Scientist: The surface this minibinder covers is a largely hydrophobic patch of strands and loops on a cupin domain-containing protein from Pseudomonadota.

The target sequence is: MAIPHTHPGQPVDIAAAVAAGALSATALFKSRDLEVIRLLIPAGKGLPPHRVPGEITVQCVSGQIEIGLDGESAQLAPGQLLYLTGDAMHSVLAITDACALVTIALQAPSTVL

The 75-residue starting binder is: SKELRKMIKIHENFLFDVFKDLVAEEKKNNPGASFDKVWEDVLAKIEDMRFLFTGFFDPLVKKIRARLKKHMEEQ

Structure prediction before any mutation:
């Protein structure tokens, strides 16, 4: 069973140690409009190229992360945040064991019935 | 399309490796549990990765369950 989602107004600890060899993604909460996910990524592992409809941010909490973008890459260190528009193709690679906080906007403007 | 099928395979292999690692860890922490129990506990931990798979998560998970169960039976 995953960690229970935080409730409005209740703080949650973000930083956590990377378990040996295991990548994990844990939603700290998910509302109608937002999902906030903690990623724990062992050195040398990551997320394959993907895209989501909504806007996202990726904040590096600890370690070093490389974000693959179309034809380029960006390095994230603790305290840095990267913004991506909806449908932007990207990948994630942990250079060292890393913790990242991902915020996802869930309401895509073009999804009106 | 051929590009979509390649991307799905890349995501399948990624997700299989994630499940394999988590199942191994869960079995270490709960060695007496059945495969079905371990699977359900791991699936709960992986559900939050659904956003990566844009509408094809459930078919992949079903395929991975079968693939991993066969792998575990060979131990």
């Amino acid at each position: 069973m995953a960690i229970p989602h935080t409730h409005p107004g209740q703080p949650v600890d973000i930083a956590a140690a990377v378990a040996a060899g295991a990548l994990s993604a844990t939603a700290l909460f998910k509302s109608r409009d937002l999902e906030v996910i903690r990623l724990l990524i062992p050195a040398g592992k990551g997320l394959p190229p993907h895209r989501v409809p909504g806007e996202i941010t990726v904040q590096c909490v600890s370690g070093q992360i490389e974000i693959g973008l179309d034809g380029e890459s960006a390095q994230l260190a603790p305290g840095q945040l990267l913004y991506l528009t909806g449908d932007a193709m990207h990948s994630v690679l942990a250079i060292t064991d890393a913790c990242a906080l991902v915020t996802i906007a869930l309401q895509a403007p073009s999804t009106v019935l | 399309s051929k590009e979509l099928r390649k991307m799905i395979k890349i995501h399948e292999n990624f997700l299989f490796d994630v499940f394999k690692d988590l199942v191994a860890e869960e079995k270490k922490n709960n060695p007496g549990a059945s495969f079905d129990k371990v699977w359900e506990d791991v699936l709960a931990k992986i559900e939050d990765m659904r956003f990566l798979f844009t509408g094809f998560f459930d078919p992949l998970v079903k395929k991975i369950r079968a693939r991993l169960k066969k792998h575990m039976e060979e131990q």

How do they meet?

Colleague: Every structure and binding outcome here is a prediction from modelling, not a measurement. In the binder's first helix, F14 rests against target L23, L47 and P48. Binder H11 touches target P48 and hydrogen-bonds to the P49 backbone, while binder D21 forms a salt bridge with target K45.

From the second helix, A44 meets target M1, M49 meets target L23 and S24, F51 meets target I37 and I104, and L52 meets target L47 and H50. Binder D48 lies against target T26 and A27, hydrogen-bonding to the latter's backbone. In the binder's following loop, T54 hydrogen-bonds to the backbone of target R51.

Scientist: Take binder F to L at position 14 with L to N at position 52. What happens to binding?

Colleague: Decline, and the predicted loss is large. The model cannot place this variant reliably. Both original residues touch target L47, so losing a ring and making a leucine polar plausibly weakens one shared hydrophobic patch, though the effects cannot be separated.

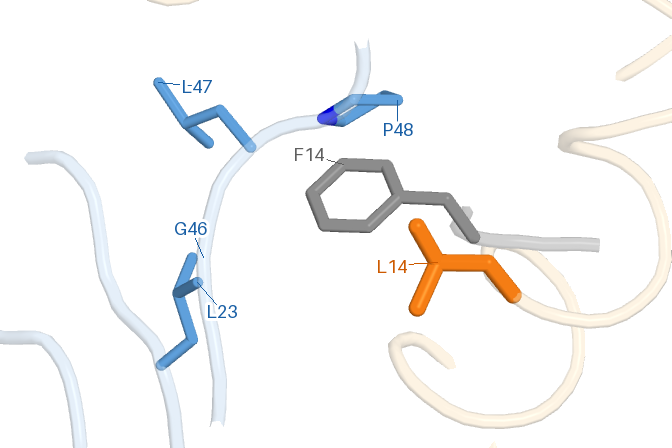
F to L at position 14, overlaid on the earlier pose, with the old side chain gray, the new one orange and target L23, G46, L47 and P48 blue. These views use one predicted model apiece and draw its polar contacts as dashes; the description keeps to bonds found in a majority of the models.

Scientist: With F to I at position 14 and L to Q at position 22, is the variant a poorer binder than the start?

Colleague: Yes, it is predicted to be far poorer, and no dependable complex emerges. Within the first helix, L22 only grazes target A22, whereas F14 is well engaged. That makes the lost ring the likelier cause, although this pair alone cannot prove it.

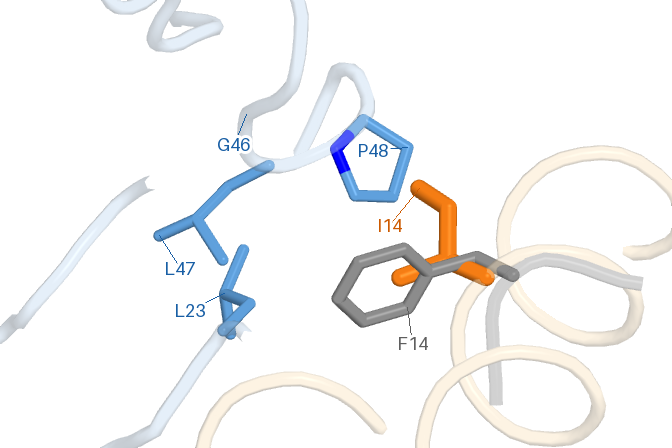
F to I at position 14, overlaid on the earlier pose beside target L23, G46, L47 and P48.

Scientist: Judge L to Q at position 22 alone: does binding drop?

Colleague: No, predicted binding climbs sharply. Leucine brushes target A22, and glutamine brushes target L23. A polar side chain may suit this interface edge, but such light contacts do not explain the size of the gain. This becomes the best design so far.

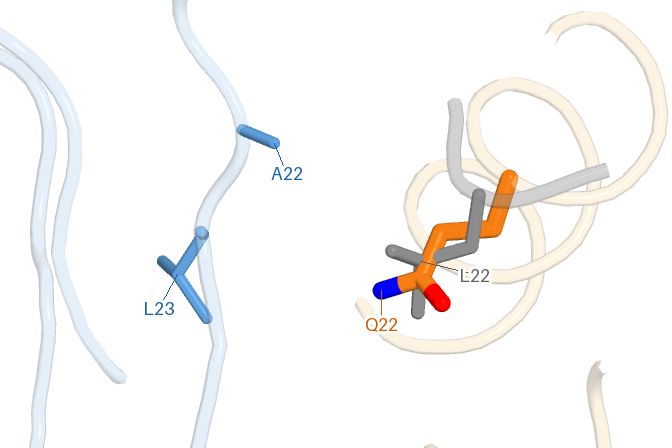
L to Q at position 22, beside target A22 and L23.

Scientist: Should F to H at position 14 with D to N at position 48 be avoided?

Colleague: Yes, expected binding falls steeply, leaving the binder's placement uncertain. Histidine brings a more polar ring to the target's leucines and proline, and asparagine alters the group bonding to the backbone of target A27. Either could contribute.

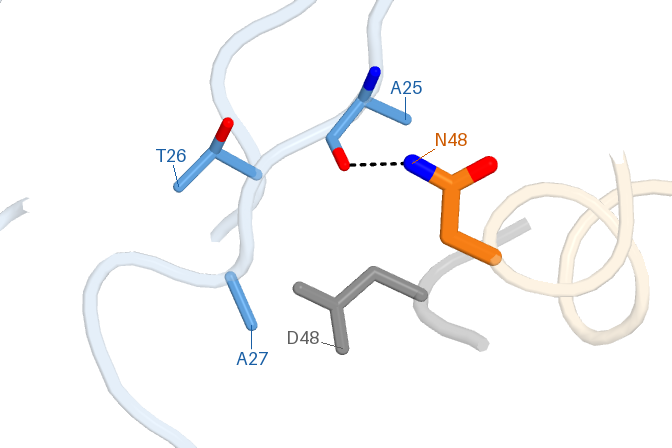
D to N at position 48, beside target A25, T26 and A27.

Scientist: Give me a verdict on E to R at position 25 with V to I at position 42.

Colleague: Improvement, according to the prediction. These sites, in the first and second helices, make no lasting target contact before or after. Elsewhere, binder D17 gains a salt bridge to target K45 and binder F51 reaches target H50, while binder M49 leaves target L23 and S24. The helices may settle differently, but neither change can take individual credit. Both carry forward.

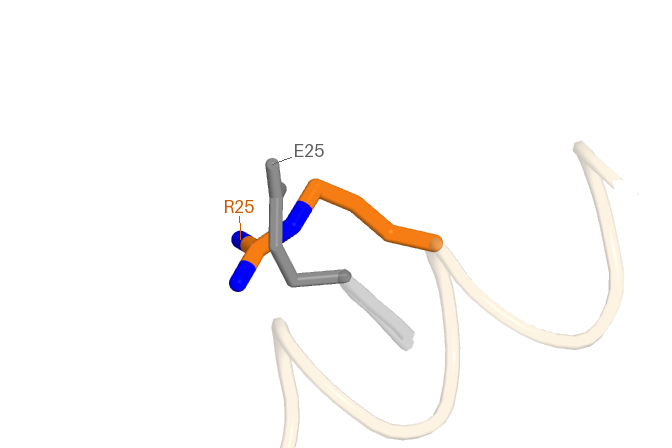
E to R at position 25, with the old binder overlaid on the new pose and no target residue near enough to draw.

Scientist: Do H to A at position 11 and D to E at position 48 make a poorer binder than the best design so far?

Colleague: Yes, a poorer one in the model. Alanine loses histidine's contact with target P48 and its bond to the P49 backbone. The longer glutamate keeps the bond to target A27 but no longer nestles against T26 and A27. Either loss could matter.

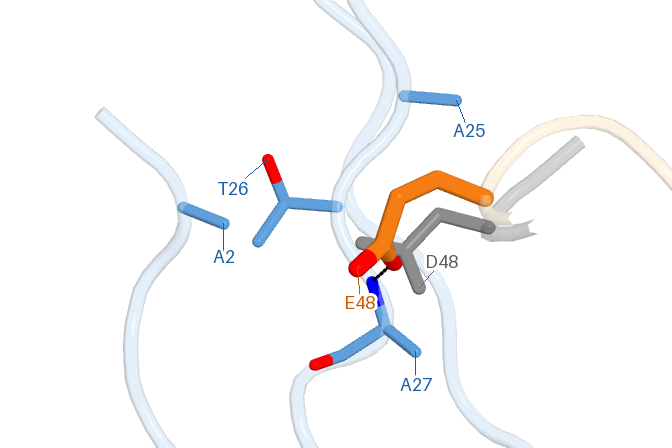
D to E at position 48, beside target A2, A25, T26 and A27.

Scientist: Judge F to L at position 14 by itself: does binding drop?

Colleague: Yes, computed binding drops heavily, with no trustworthy bound arrangement. Leucine is still hydrophobic, so greasiness alone seems insufficient. Target L23, L47 and P48 probably need the broad, flat face that phenylalanine offers.

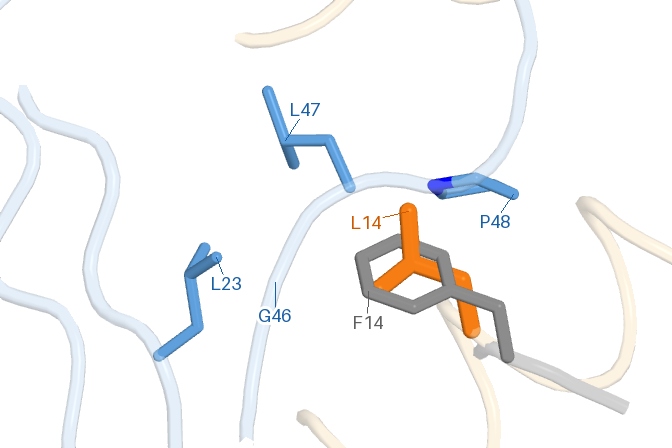
F to L at position 14, beside target L23, G46, L47 and P48.

Scientist: Is F to Y at position 14 with D to A at position 17 something to avoid?

Colleague: Yes, binding is predicted to be much weaker, and the model settles on no clear complex. Tyrosine keeps the ring but adds a hydroxyl that may be costly to bury. Alanine, a helical turn away, removes the charge that pairs with target K45. The blame cannot be divided.

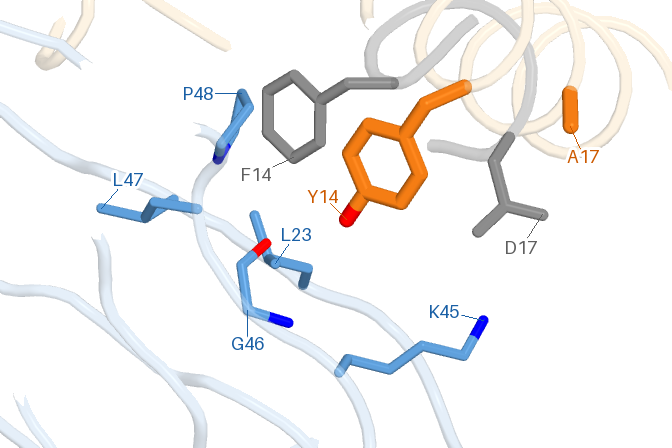
F to Y at position 14 and D to A at position 17, overlaid on the earlier pose near target L23, K45, L47 and P48.

Scientist: What verdict describes F to T at position 14 with D to E at position 48?

Colleague: Decline, a large one by prediction. The new contacts are too uncertain to read. Small, polar threonine seems unlikely to cover target L23, L47 and P48, and glutamate may again fit less closely against target T26 and A27.

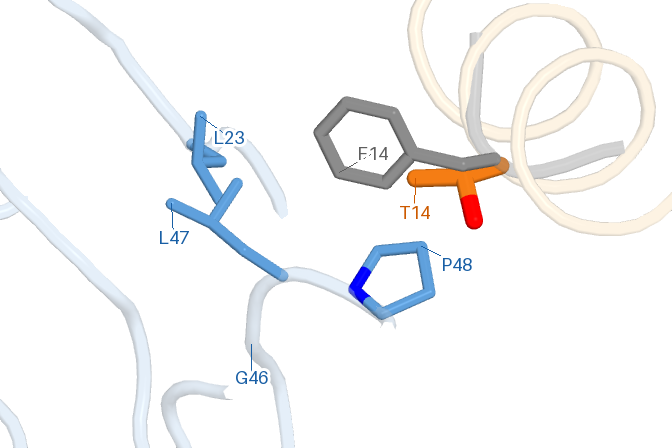
F to T at position 14, beside target L23, G46, L47 and P48.

Scientist: With T to V at position 54 and H to F at position 71, is binding poorer?

Colleague: No, it is predicted to be better. In the binder's loop, threonine bonds to the backbone of target R51 and touches P53. Valine, similar in size but nonpolar, leans on target V52 instead. Binder F51 also gains target L47, while binder D17 loses its salt bridge. Position 71, in the third helix, has no steady target partner either way. Hydrophobic packing may outweigh the lost polar bonds, though neither change is isolated. Both join the best design so far.

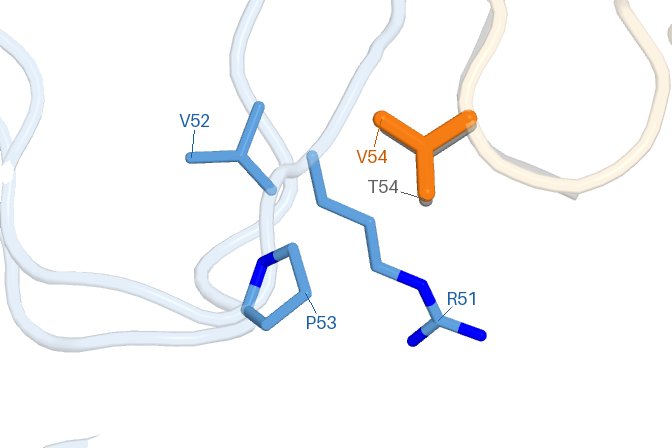
T to V at position 54, beside target R51, V52 and P53.

Scientist: Judge F to W at position 14 with F to Y at position 51: does binding drop?

Colleague: Yes, modelled binding drops a long way. Tryptophan keeps target L23, L47 and P48 and even adds a hydrogen bond to the G46 backbone. Tyrosine trades target L47 for V52, and binder D48 loses both its bond and its packing with target A27. The larger rings may shift the second helix, a cost the new bond apparently does not repay.

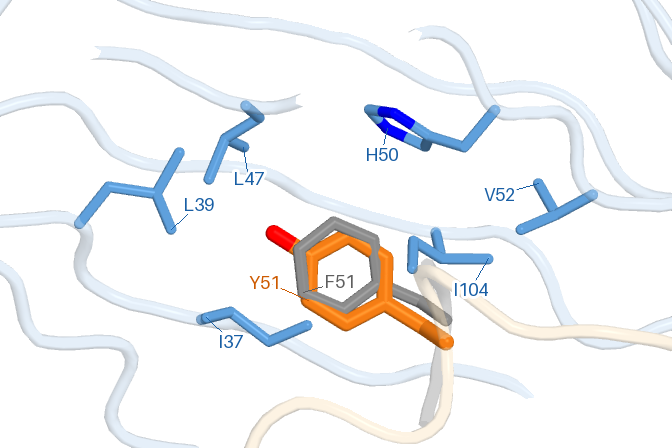
F to Y at position 51, among target I37, L39, L47, H50, V52 and I104.

Scientist: Should F to V at position 14 be avoided?

Colleague: Yes, predicted binding falls greatly. Valine retains target P48 but loses L23 and L47, probably because it is too short. Binder M49 also loses target A25, and binder F51 loses target L47. New contacts from binder I10 to target P48 and binder D17 to target K45 do not compensate.

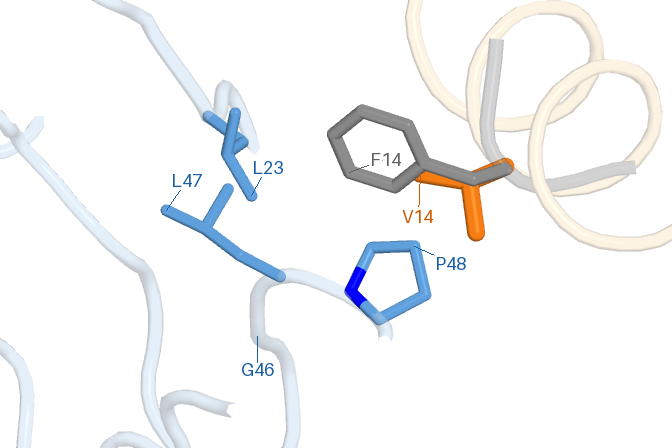
F to V at position 14, beside target L23, G46, L47 and P48.

Scientist: Sum up L to F at position 52.

Colleague: Decline, computed to be severe. The ring keeps target L47 and H50 and adds L39, but neighbouring binder F51 loses those same L47 and H50 contacts. Binder V54 slides from target V52 to P53, and binder I10 picks up target P48. The extra bulk seems to crowd out a useful neighbour.

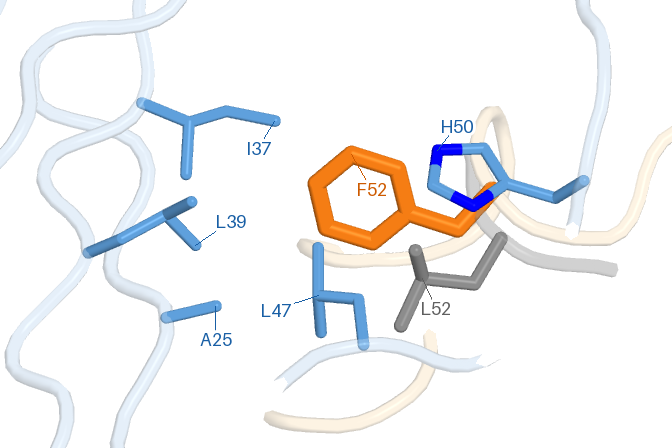
L to F at position 52, among target A25, I37, L39, L47 and H50.

Scientist: Do binder K to Y at position 45 and M to G at position 49 give a poorer binder?

Colleague: Yes, far poorer by prediction, with no convincing docked arrangement. The binder's K45 has no persistent target contact, whereas its M49 rests on target A25. Glycine removes that side chain and may loosen the second helix, though tyrosine could contribute too.

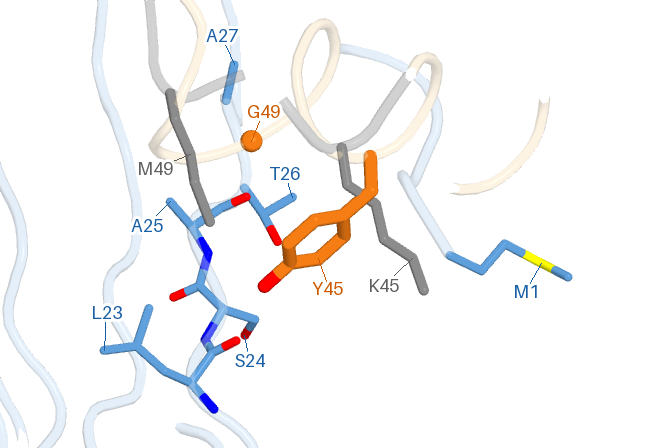
M to G at position 49 and K to Y at position 45, overlaid on the earlier pose near target M1 and L23 through A27.

Scientist: Judge M to D at position 49: does binding drop?

Colleague: Yes, expected binding plunges, and the binder's position is unresolved. Aspartate would put a short, charged group where methionine covers the nonpolar target A25. Together with the glycine variant, this suggests the site prefers a hydrophobic side chain that supports a helix.

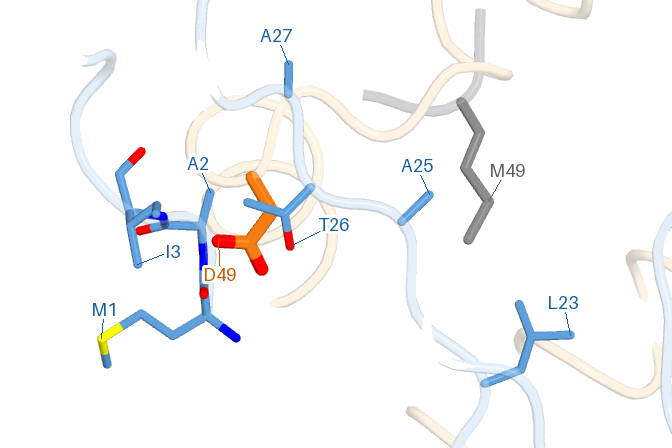
M to D at position 49, overlaid on the earlier pose near target residues including L23, A25, T26 and A27.

Scientist: Should binder F to L at position 14 with K to G at position 45 be avoided?

Colleague: Yes, the model predicts much weaker binding and offers no reliable complex. Leucine at position 14 already causes a large predicted loss alone, so this says little about glycine, despite its tendency to destabilize helices.

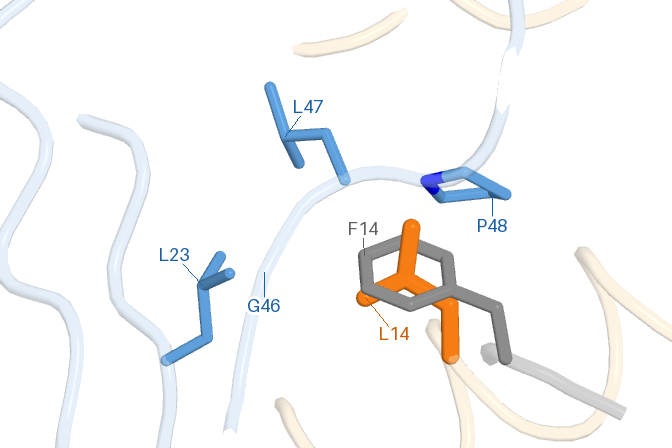
F to L at position 14, near target L23, G46, L47 and P48.

Scientist: And a verdict on F to L at position 14 with D to S at position 48?

Colleague: Decline, again predicted to be large, with the bound geometry in doubt. Serine may be too short to reproduce aspartate's bond to target A27, but the missing phenylalanine could account for the result by itself.

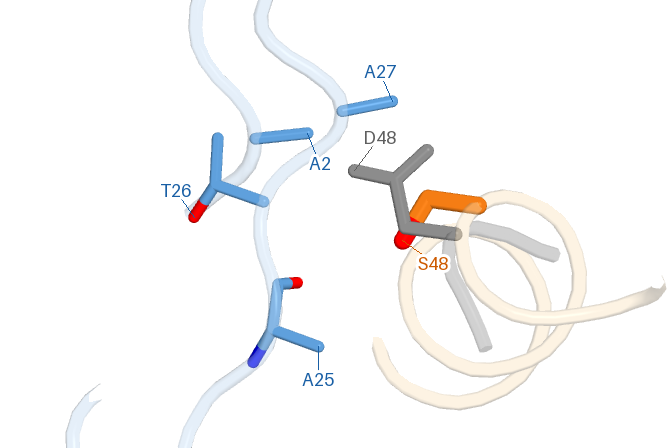
D to S at position 48, overlaid on the earlier pose beside target A2, A25, T26 and A27.

Scientist: With E to Y at position 26 and K to L at position 63, is the variant a poorer binder?

Colleague: No, it is predicted to be about equivalent. These positions, in the first and third helices, hold no steady contact with the target before or after, which may explain their tolerance. Neither change is kept.

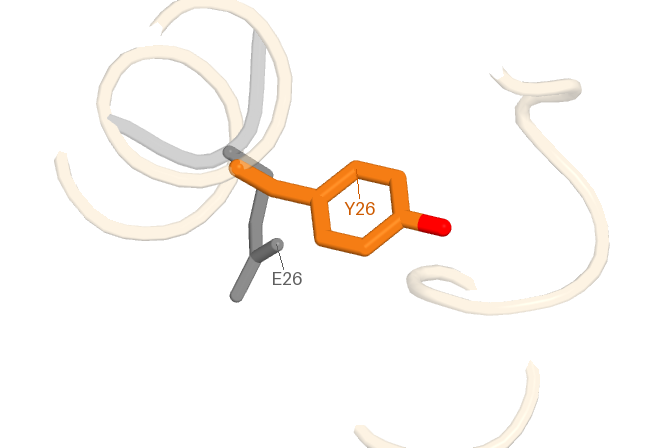
E to Y at position 26, with no target residue near enough to draw.

Scientist: Judge F to Y at position 51 with L to M at position 52: does binding drop?

Colleague: Yes, predicted binding drops sharply. Tyrosine keeps target I37 and I104 and gains V52, but loses L47 and H50. Methionine keeps leucine's partners and adds target P48. Binder D17 regains target K45 and binder V54 touches target P53, yet binder D48 loses its bond to target A27. Both variants with tyrosine at position 51 lose that bond, which suggests the hydroxyl disturbs the helix's seating, although neither tests it alone.

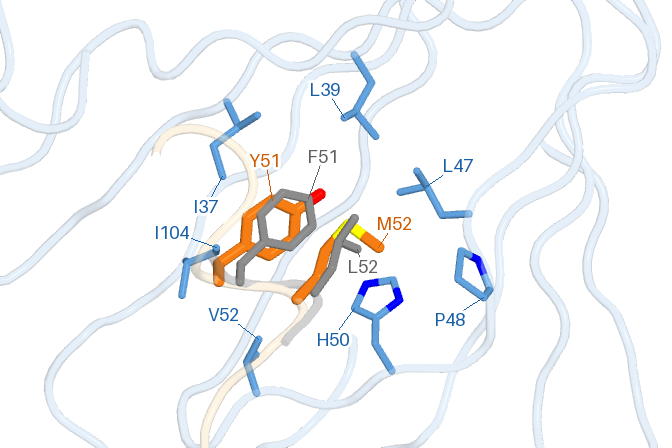
F to Y at position 51 and L to M at position 52, among target I37, L39, L47, P48, H50, V52 and I104.

Scientist: Which design comes out best overall?

Colleague: The one carrying L to Q at position 22, E to R at position 25, V to I at position 42, T to V at position 54 and H to F at position 71. It is predicted to bind far better than the start, with a confidently modelled interface.

Its sequence is: SKELRKMIKIHENFLFDVFKDQVAREKKNNPGASFDKVWEDILAKIEDMRFLFVGFFDPLVKKIRARLKKFMEEQ

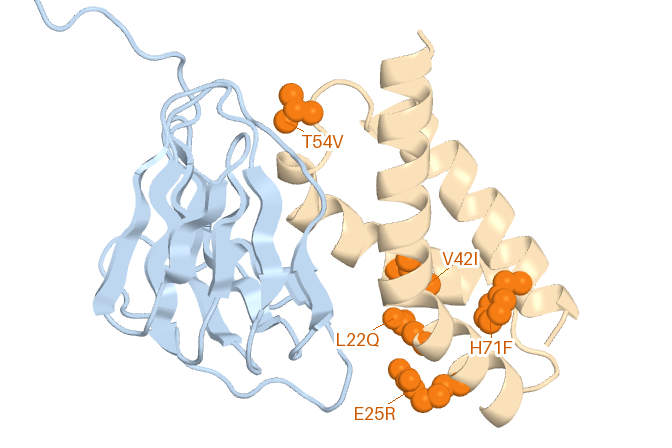
The whole final complex, with the target pale blue, the binder pale orange and side chains that differ from the start as orange spheres.

Scientist: What does this target want from a binder?

Colleague: The predictions favor a closely fitted hydrophobic core. On the binder, that means phenylalanine at 14 against target L23, L47 and P48, phenylalanine at 51 against target I37, L47, H50 and I104, and leucine at 52 against target L47 and H50. Around these, binder V18, M49 and V54 supply nonpolar cover for target L23, A25 and V52 respectively. Binder H11 and D48 add hydrogen bonds to the target backbone at P49 and A27, though they are only ever changed alongside other residues.

The predicted gains come from the rim and beyond, most clearly with polar glutamine at 22. The predictions argue against smaller aliphatic residues at 14, a bulky ring at 52 and a negative charge at 49. Less directly, from paired changes, they also discourage polar or larger side chains at 14, tyrosine at 51 and glycine at 49. They favor preserving the core's shape over adding a contact at a neighbour's expense.